# Substitutions in a minibinder against a Helicobacter DUF1104 protein

The binder covered a helical surface of a DUF1104 domain-containing protein from an unclassified Helicobacter, a patch rich in lysine and histidine with an exposed tryptophan. All structures and outcomes here came from a predictive model, not from measurement, and real binding may differ.

Target sequence: MKKYFVCLFLLFATVCVADNWRDLNELHKDLKNVGLDDVQEKAVKKLFKQYHHQLKDWWKANGQTDALIMRFFSQEGFNIEEIKNKLNNIHHKKIKLDLDFLQELHSILNEEQRCKISKEFGEDD

Starting binder, 66 residues: SELLDELLEKHVDNYAQTPEEAKEIAEWVQRNVVEKIPPSESLETSRMKIIFGLTDKYLEIEDAND

Here is the predicted structure of the unmutated complex.
């Protein structure tokens, strides 16, 4: 007699990523609900437009970096140090654009609004 | 596409202010982004291309209304 295995907690374990501020769709949705005034709303819209542009540029540069790394991989002399430097450079750029985004968003919001956003990403289901 | 439908089901308010805008944006992204994604493309890259397309089209419409 076959017994079907029910694997509920494997799926729920992977879904329990509560702090997903990098999901811009969820962040933007939550920002619409924290009570922005007109000035803040304009500033947030400008910030997201700028970040969108920067993220697209980074994504393109990251793809070019990946292609270059695969070119090095195909060569007899496999230069790990040069690959390491290229990976560090592209990831450092991503960290900077994300931290600049968070810093600007922090400056636009007041303390109560920041607390609301924090709870949305840290709250248990 | 399943990815586009899922994104709009969850997040349409990020990309449109009216049902008419939502339909316009969805149809444009389907034709100009989704249909140009190679079948071999990874799920992660496909999702990002759709998000960029949705955002680009929304910003285009918003700029035209300014």
């Amino acid at each position: 007699m076959k017994k079907y295995f029910v694997c509920l907690f494997l799926l729920f374990a992977t879904v329990c990523v509560a702090d997903n501020w990098r999901d811009l769709n969820e962040l933007h949705k939550d920002l619409k609900n924290v009570g922005l005034d007109d000035v803040q709303e304009k500033a947030v819209k400008k910030l997201f437009k700028q970040y969108h542009h920067q993220l697209k540029d980074w994504w393109k540069a990251n793809g070019q970096t990946d292609a270059l790394i695969m070119r090095f991989f195909s060569q007899e002399g496999f230069n790990i140090e040069e690959i390491k430097n290229k990976l560090n450079n592209i990831h450092h750029k991503k960290i900077k654009l994300d931290l600049d985004f968070l810093q600007e968003l922090h400056s636009i919001l007041n303390e109560e609004q920041r607390c609301k956003i924090s709870k949305e990403f840290g709250e248990d289901d | 596409s399943e990815l586009l439908d899922e994104l709009l089901e969850k997040h349409v308010d990020n990309y449109a202010q009216t049902p008419e805008e939502a339909k316009e944006i969805a149809e444009w992204v389907q034709r100009n982004v989704v249909e140009k994604i190679p079948p071999s493309e990874s799920l992660e890259t496909s999702r990002m291309k759709i998000i960029f397309g949705l955002t680009d089209k929304y910003l285009e419409i918003e700029d035209a209304n300014d």

The binder's first helix lay against target N25, E26, H28 and K32, while its third ran along target K45, K49, H52, L55, K56 and W59. Each variant was compared with its parent, the best design up to that point. The substitutions in the headings are all in the binder.

## D to Y at position 13, N to Q at 14, F to T at 52, D to T at 56

Predicted affinity fell sharply, and the model could not place the binder reliably. In the parent, F52 had rested against target H52, L55, K56 and W59, and binder D56 had paired with target K56. Threonine supplies neither a broad ring nor a charge, though the first-helix substitutions may also have contributed.

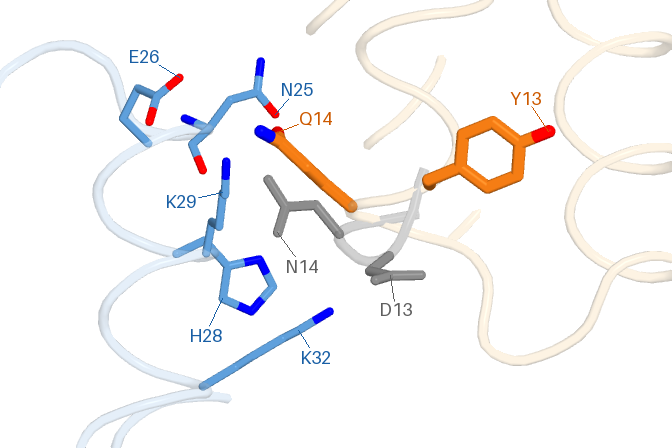
Binder positions 13 (D to Y) and 14 (N to Q), overlaid on the parent's pose near target N25, H28 and K32, with old side chains gray, new ones orange and target residues blue. Dashes in these pictures mark polar contacts in a single prediction; the text counts only contacts that most of the models share.

## D to N at position 56, L to R at 59

This was a much poorer predicted binder, with no dependable pose. Asparagine removed the charge that had paired with target K56, and arginine replaced a leucine lying against target K49. Both made the binder more positive opposite lysines, a plausible cause.

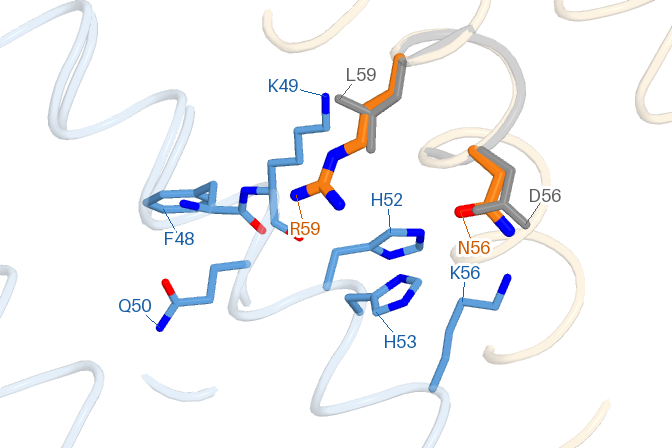
D to N at position 56 and L to R at 59, overlaid on the parent's pose near target K49, H52 and K56.

## H to V at position 11, L to Y at 59

The variant scored below its parent, and its placement was uncertain. Binder H11 had touched target N25 and hydrogen-bonded to target E26, a bond valine's side chain cannot make. The tyrosine's effect could not be separated from that loss.

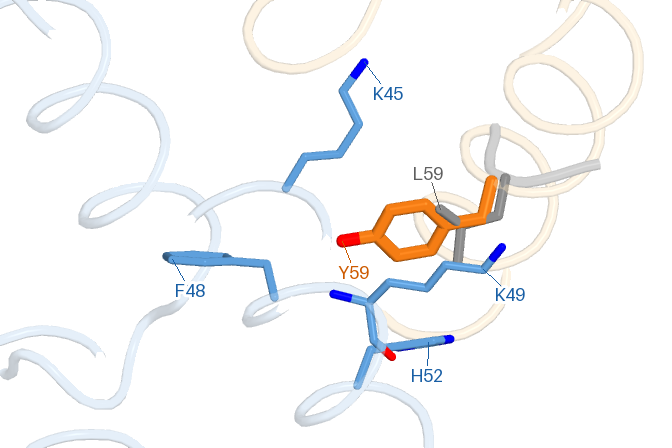
L to Y at position 59, with target K49 and H52.

## N to D at position 14, T to Y at 45, L to M at 59, E to N at 62

Predicted affinity decreased, and the binder shifted. Binder N14 had hydrogen-bonded to target N25, whereas aspartate sat near the like charge of target E26. Position 62 lost its salt bridge to target K45, though binder D63 and D66 gained bridges there. Binder Y45 reached target N62, G63 and D66, and M59 met target H52, but the first helix lost contacts.

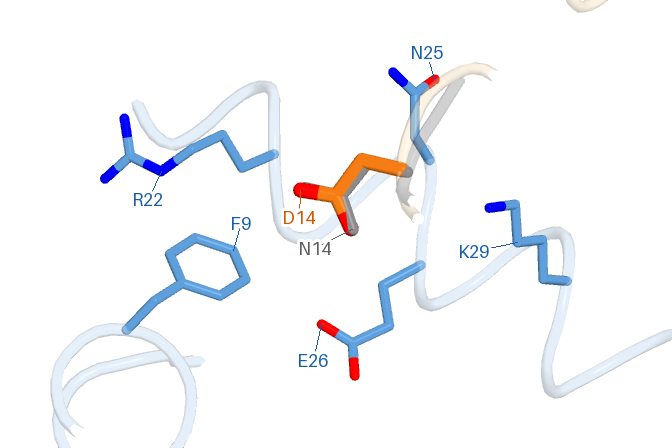
N to D at position 14 near target N25 and E26, with the parent overlaid on the new pose.

## M to Q at position 48, L to Y at 59

This was a better predicted binder and became the parent. Glutamine stayed against target W59, as methionine had. Tyrosine kept leucine's contact with target K49, hydrogen-bonded to its backbone and also reached target H52. A larger ring with a hydroxyl may suit this spot, which would point to valine in the earlier tyrosine variant's decline, although neither substitution was tested alone.

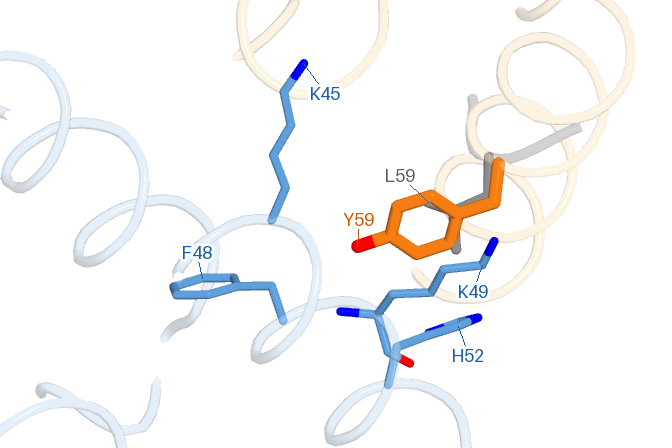
L to Y at position 59, beside target K49 and H52.

## N to D at position 14, I to M at 51

Predicted affinity fell. In this parent, N14 had hydrogen-bonded to target N25, H28 and K32. Aspartate, whose side chain accepts hydrogen bonds but cannot donate them, only grazed target N25 and K29. Position 51 remained marginal to the interface, so the lost bonds seemed the likelier cause.

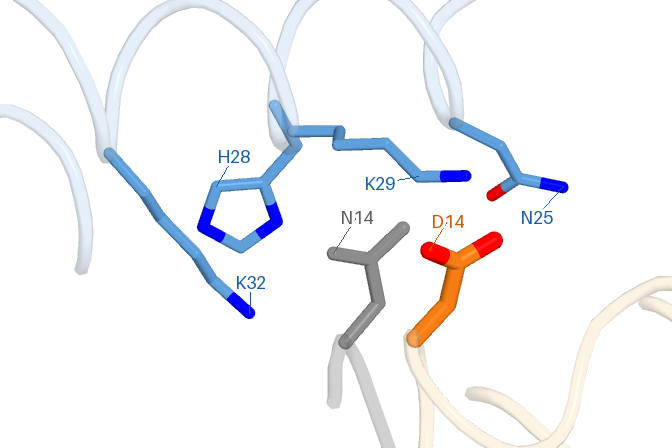
N to D at position 14, with target N25, H28, K29 and K32.

## L to A at position 7, D to H at 13, Q to E at 48, Y to Q at 58

The variant scored far below the parent. Position 13 lost its backbone hydrogen bond to target K32, position 48 drew away from target W59, and the unchanged binder N14 lost several contacts. Binder L7 and Y58 had made little or no target contact, so replacing them may have affected the binder's own fold.

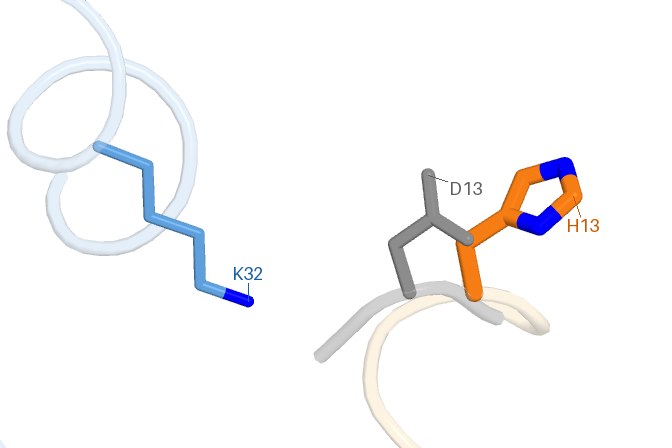
D to H at position 13, with target K32.

## L to F at position 7, N to H at 14, Y to E at 15, E to A at 62

Predicted affinity decreased greatly, and the pose moved. Histidine kept only asparagine's bond to the backbone of target N25. Glutamate lost the packing and hydrogen bond that binder Y15 had made with that residue, alanine gave up the salt bridge to target K45, and phenylalanine found no steady contact.

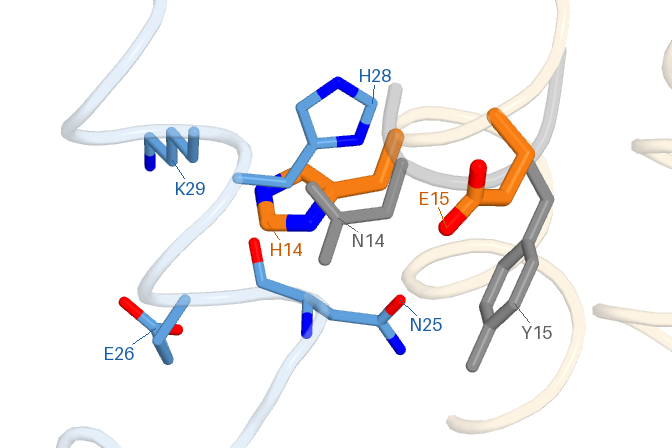
N to H at position 14 and Y to E at 15 near target N25 and H28, with the parent overlaid on the new pose.

## N to D at position 14, T to R at 55

The pair gave a poorer predicted binder in a shifted pose. Threonine had touched only target H52, while the longer arginine also reached target L24 and hydrogen-bonded to N25. Aspartate, however, lost asparagine's hydrogen bonds, possibly outweighing that gain.

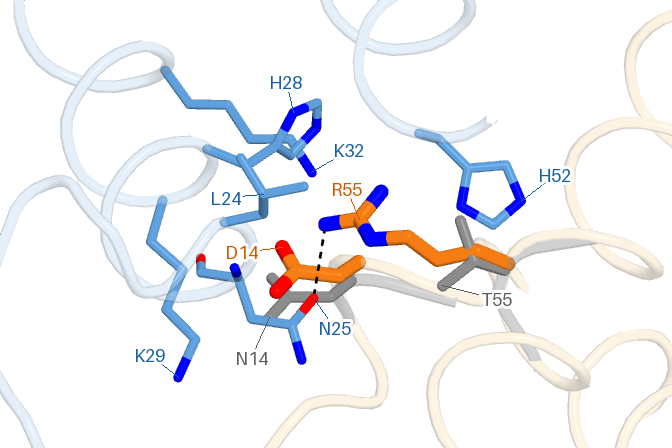
N to D at position 14 and T to R at 55 near target L24, N25, H28 and H52, with the parent overlaid on the new pose.

## A to G at position 16, L to E at 43

Predicted affinity rose, and both substitutions were carried forward. Neither made a substantial target contact, so any effect was probably indirect, perhaps through a more flexible loop at glycine. The binder resettled: its D13 traded the bond to target K32 for a salt bridge with K29, its Y15 gained target H28, and its H11 left the interface.

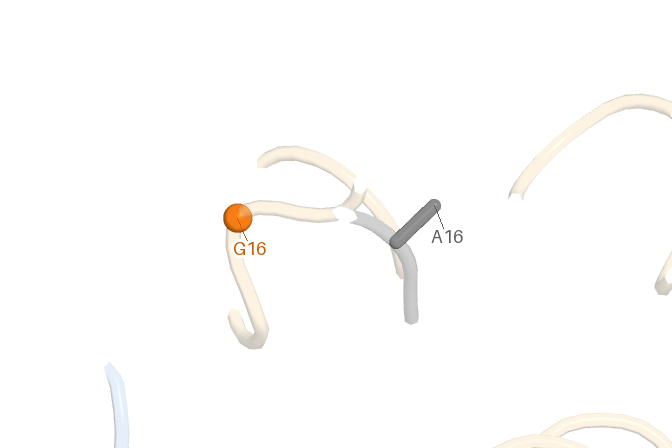
A to G at position 16, with the parent overlaid on the new pose and no target residue close enough to draw.

## N to D at position 14, T to R at 55, on the new parent

Predicted affinity fell steeply. Arginine again reached target L24 and N25. Aspartate exchanged a backbone bond to target H28 for a bond to N25, but lay near target E26, where repulsion may have counted against it. Every variant with this aspartate had scored below its parent.

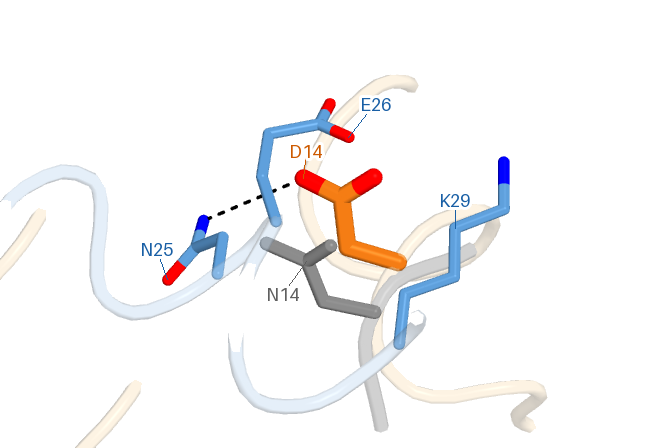
N to D at position 14, with target N25, E26 and K29.

## K to E at position 23, T to V at 55

This was a far poorer predicted binder. Valine touched target H52 as threonine had, and position 23, in the second helix, stayed off the interface. Binder D13 lost some packing against target K29, but the contacts hardly explained so large a drop.

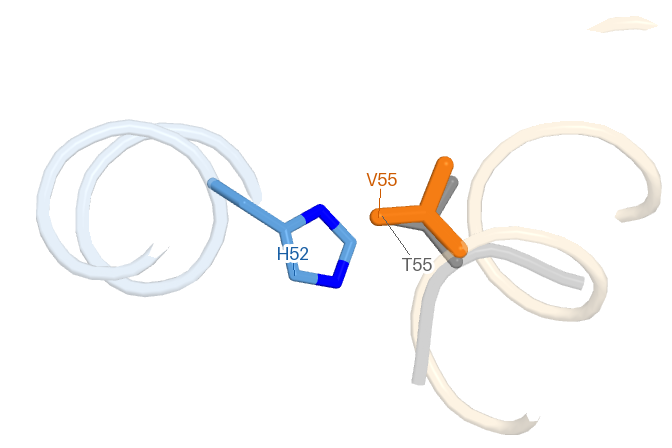
T to V at position 55, with target H52.

## T to F at position 45, F to D at 52

Predicted affinity decreased sharply, leaving no trustworthy pose. Binder T45 had touched target W59, and binder F52 had spanned target H52, L55, K56 and W59. A small, charged aspartate is ill suited to covering that largely nonpolar patch, though the added bulk at position 45 could also have mattered.

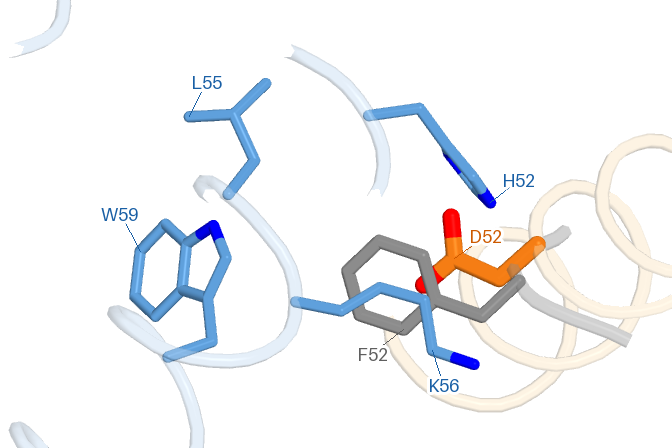
F to D at position 52, with target H52, L55, K56 and W59.

## H to F at position 11, N to Q at 14, Q to L at 17, T to R at 55

The variant scored above the parent and replaced it. Phenylalanine restored contact between position 11 and target N25. Glutamine, longer than asparagine and neutral, lay against target N25 and K29 and hydrogen-bonded to E26 and, through backbone, K32. Arginine touched target L24 and bonded to both N25 and H52, while leucine made no steady contact. Glutamine and arginine had each appeared in poorer variants, so their value probably depended on the accompanying substitutions.

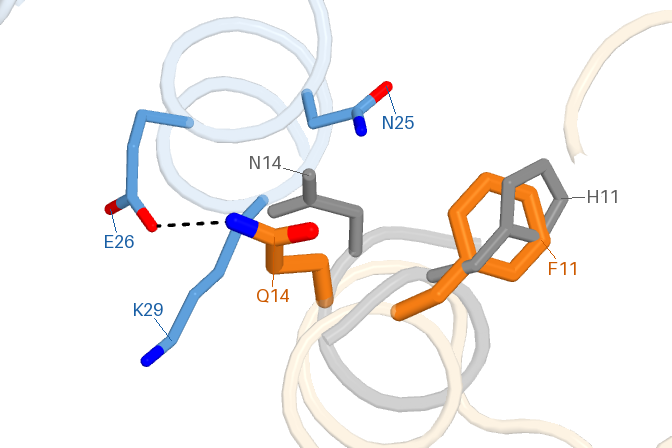
H to F at position 11 and N to Q at 14, with target N25, E26 and K29.

## Q to N at position 48, E to S at 62

Predicted affinity was essentially unchanged, and the parent was kept. Asparagine still lay against target W59. Serine replaced the salt bridge to target K45 with hydrogen bonds, suggesting that a neutral polar partner could serve there.

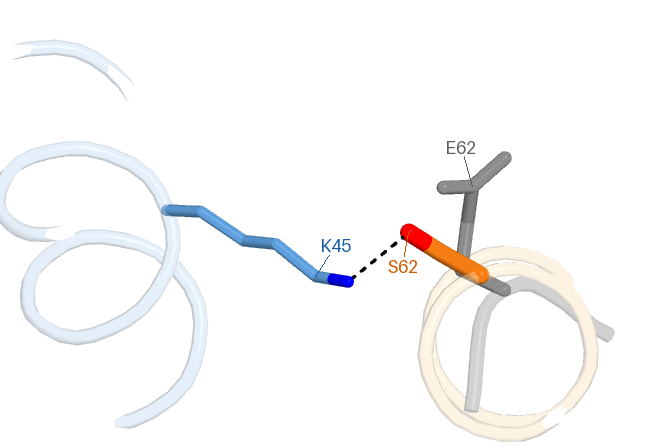
E to S at position 62, with target K45.

## Y to L at position 15, D to E at 63

Predicted affinity decreased. Glutamate preserved the salt bridge to target K49. Leucine kept contact with target H28 and gained a backbone bond to K32, but lost tyrosine's packing and hydrogen bond at N25, the more probable cost.

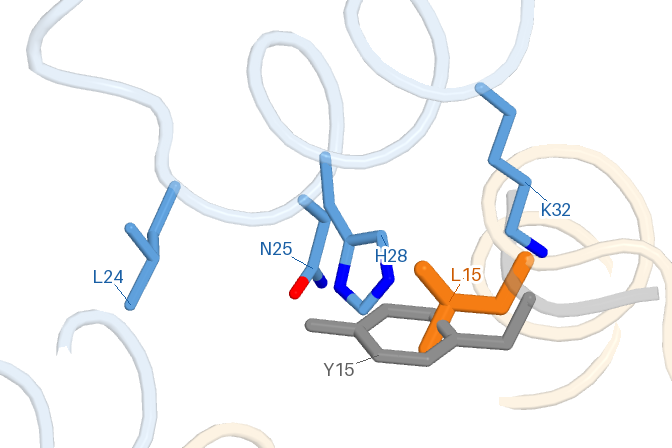
Y to L at position 15, with target N25, H28 and K32.

## F to M at position 11, Y to F at 15, R to K at 55, Y to I at 59

These substitutions gave a much poorer predicted binder that could not be confidently positioned. Although they looked mild, they removed the rings facing target N25 and K49, the hydroxyl of binder Y15, and the arginine head that had linked target N25 and H52. The losses may have accumulated.

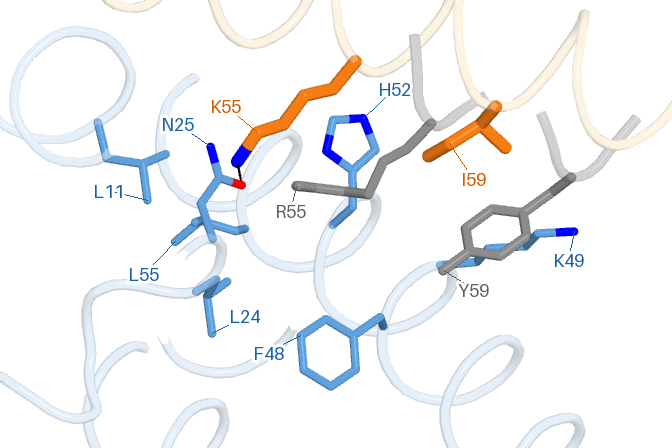
R to K at position 55 and Y to I at 59, with target L24, N25, K49 and H52.

## F to L at position 11, E to H at 62

The variant scored far below the parent. Leucine only brushed target N25, and histidine, unlike the earlier serine, lost target K45 altogether. Hydrogen bonds from binder Y15 to target N25 and from binder R55 to target H52 also disappeared, suggesting that the disturbance spread.

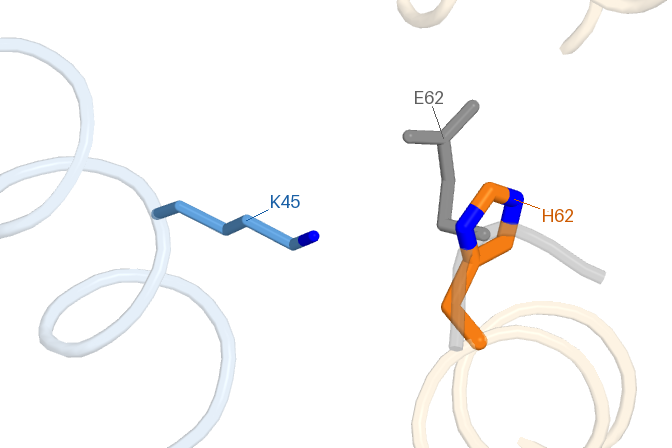
E to H at position 62, with target K45.

## The final design

The best design carried F11, Q14, G16, L17, E43, Q48, R55 and Y59 in place of the starting residues. It was a far better predicted binder than the start, with a confidently modelled interface.

Final sequence: SELLDELLEKFVDQYGLTPEEAKEIAEWVQRNVVEKIPPSESEETSRQKIIFGLRDKYYEIEDAND

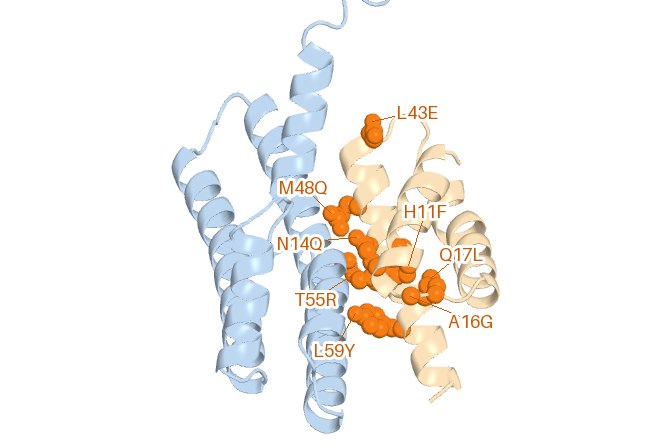
The final complex, with the target pale blue, the binder pale orange and side chains that differ from the start as orange spheres.

## What this target wants from a binder

Because substitutions always came in groups, these preferences are inferences. On the third helix, the predictions favor phenylalanine at binder position 52, covering target H52, L55, K56 and W59, and acidic residues at 56 and 63, opposite target K56 and K49. They favor tyrosine at 59 against target K49 and H52, a neutral amide at 48 beside target W59, and glutamate or serine at 62 to engage target K45.

Around target N25, they favor phenylalanine at binder position 11, glutamine at 14, tyrosine at 15 and arginine at 55 as a set, with aspartate at 13 facing target K29 and glycine in the loop at 16.

The predictions argue against aspartate at binder position 14 near target E26, small polar residues at 52, loss of the negative charge at 56, arginine at 59 beside target K49, and giving up the aromatic contacts at 11 and 15.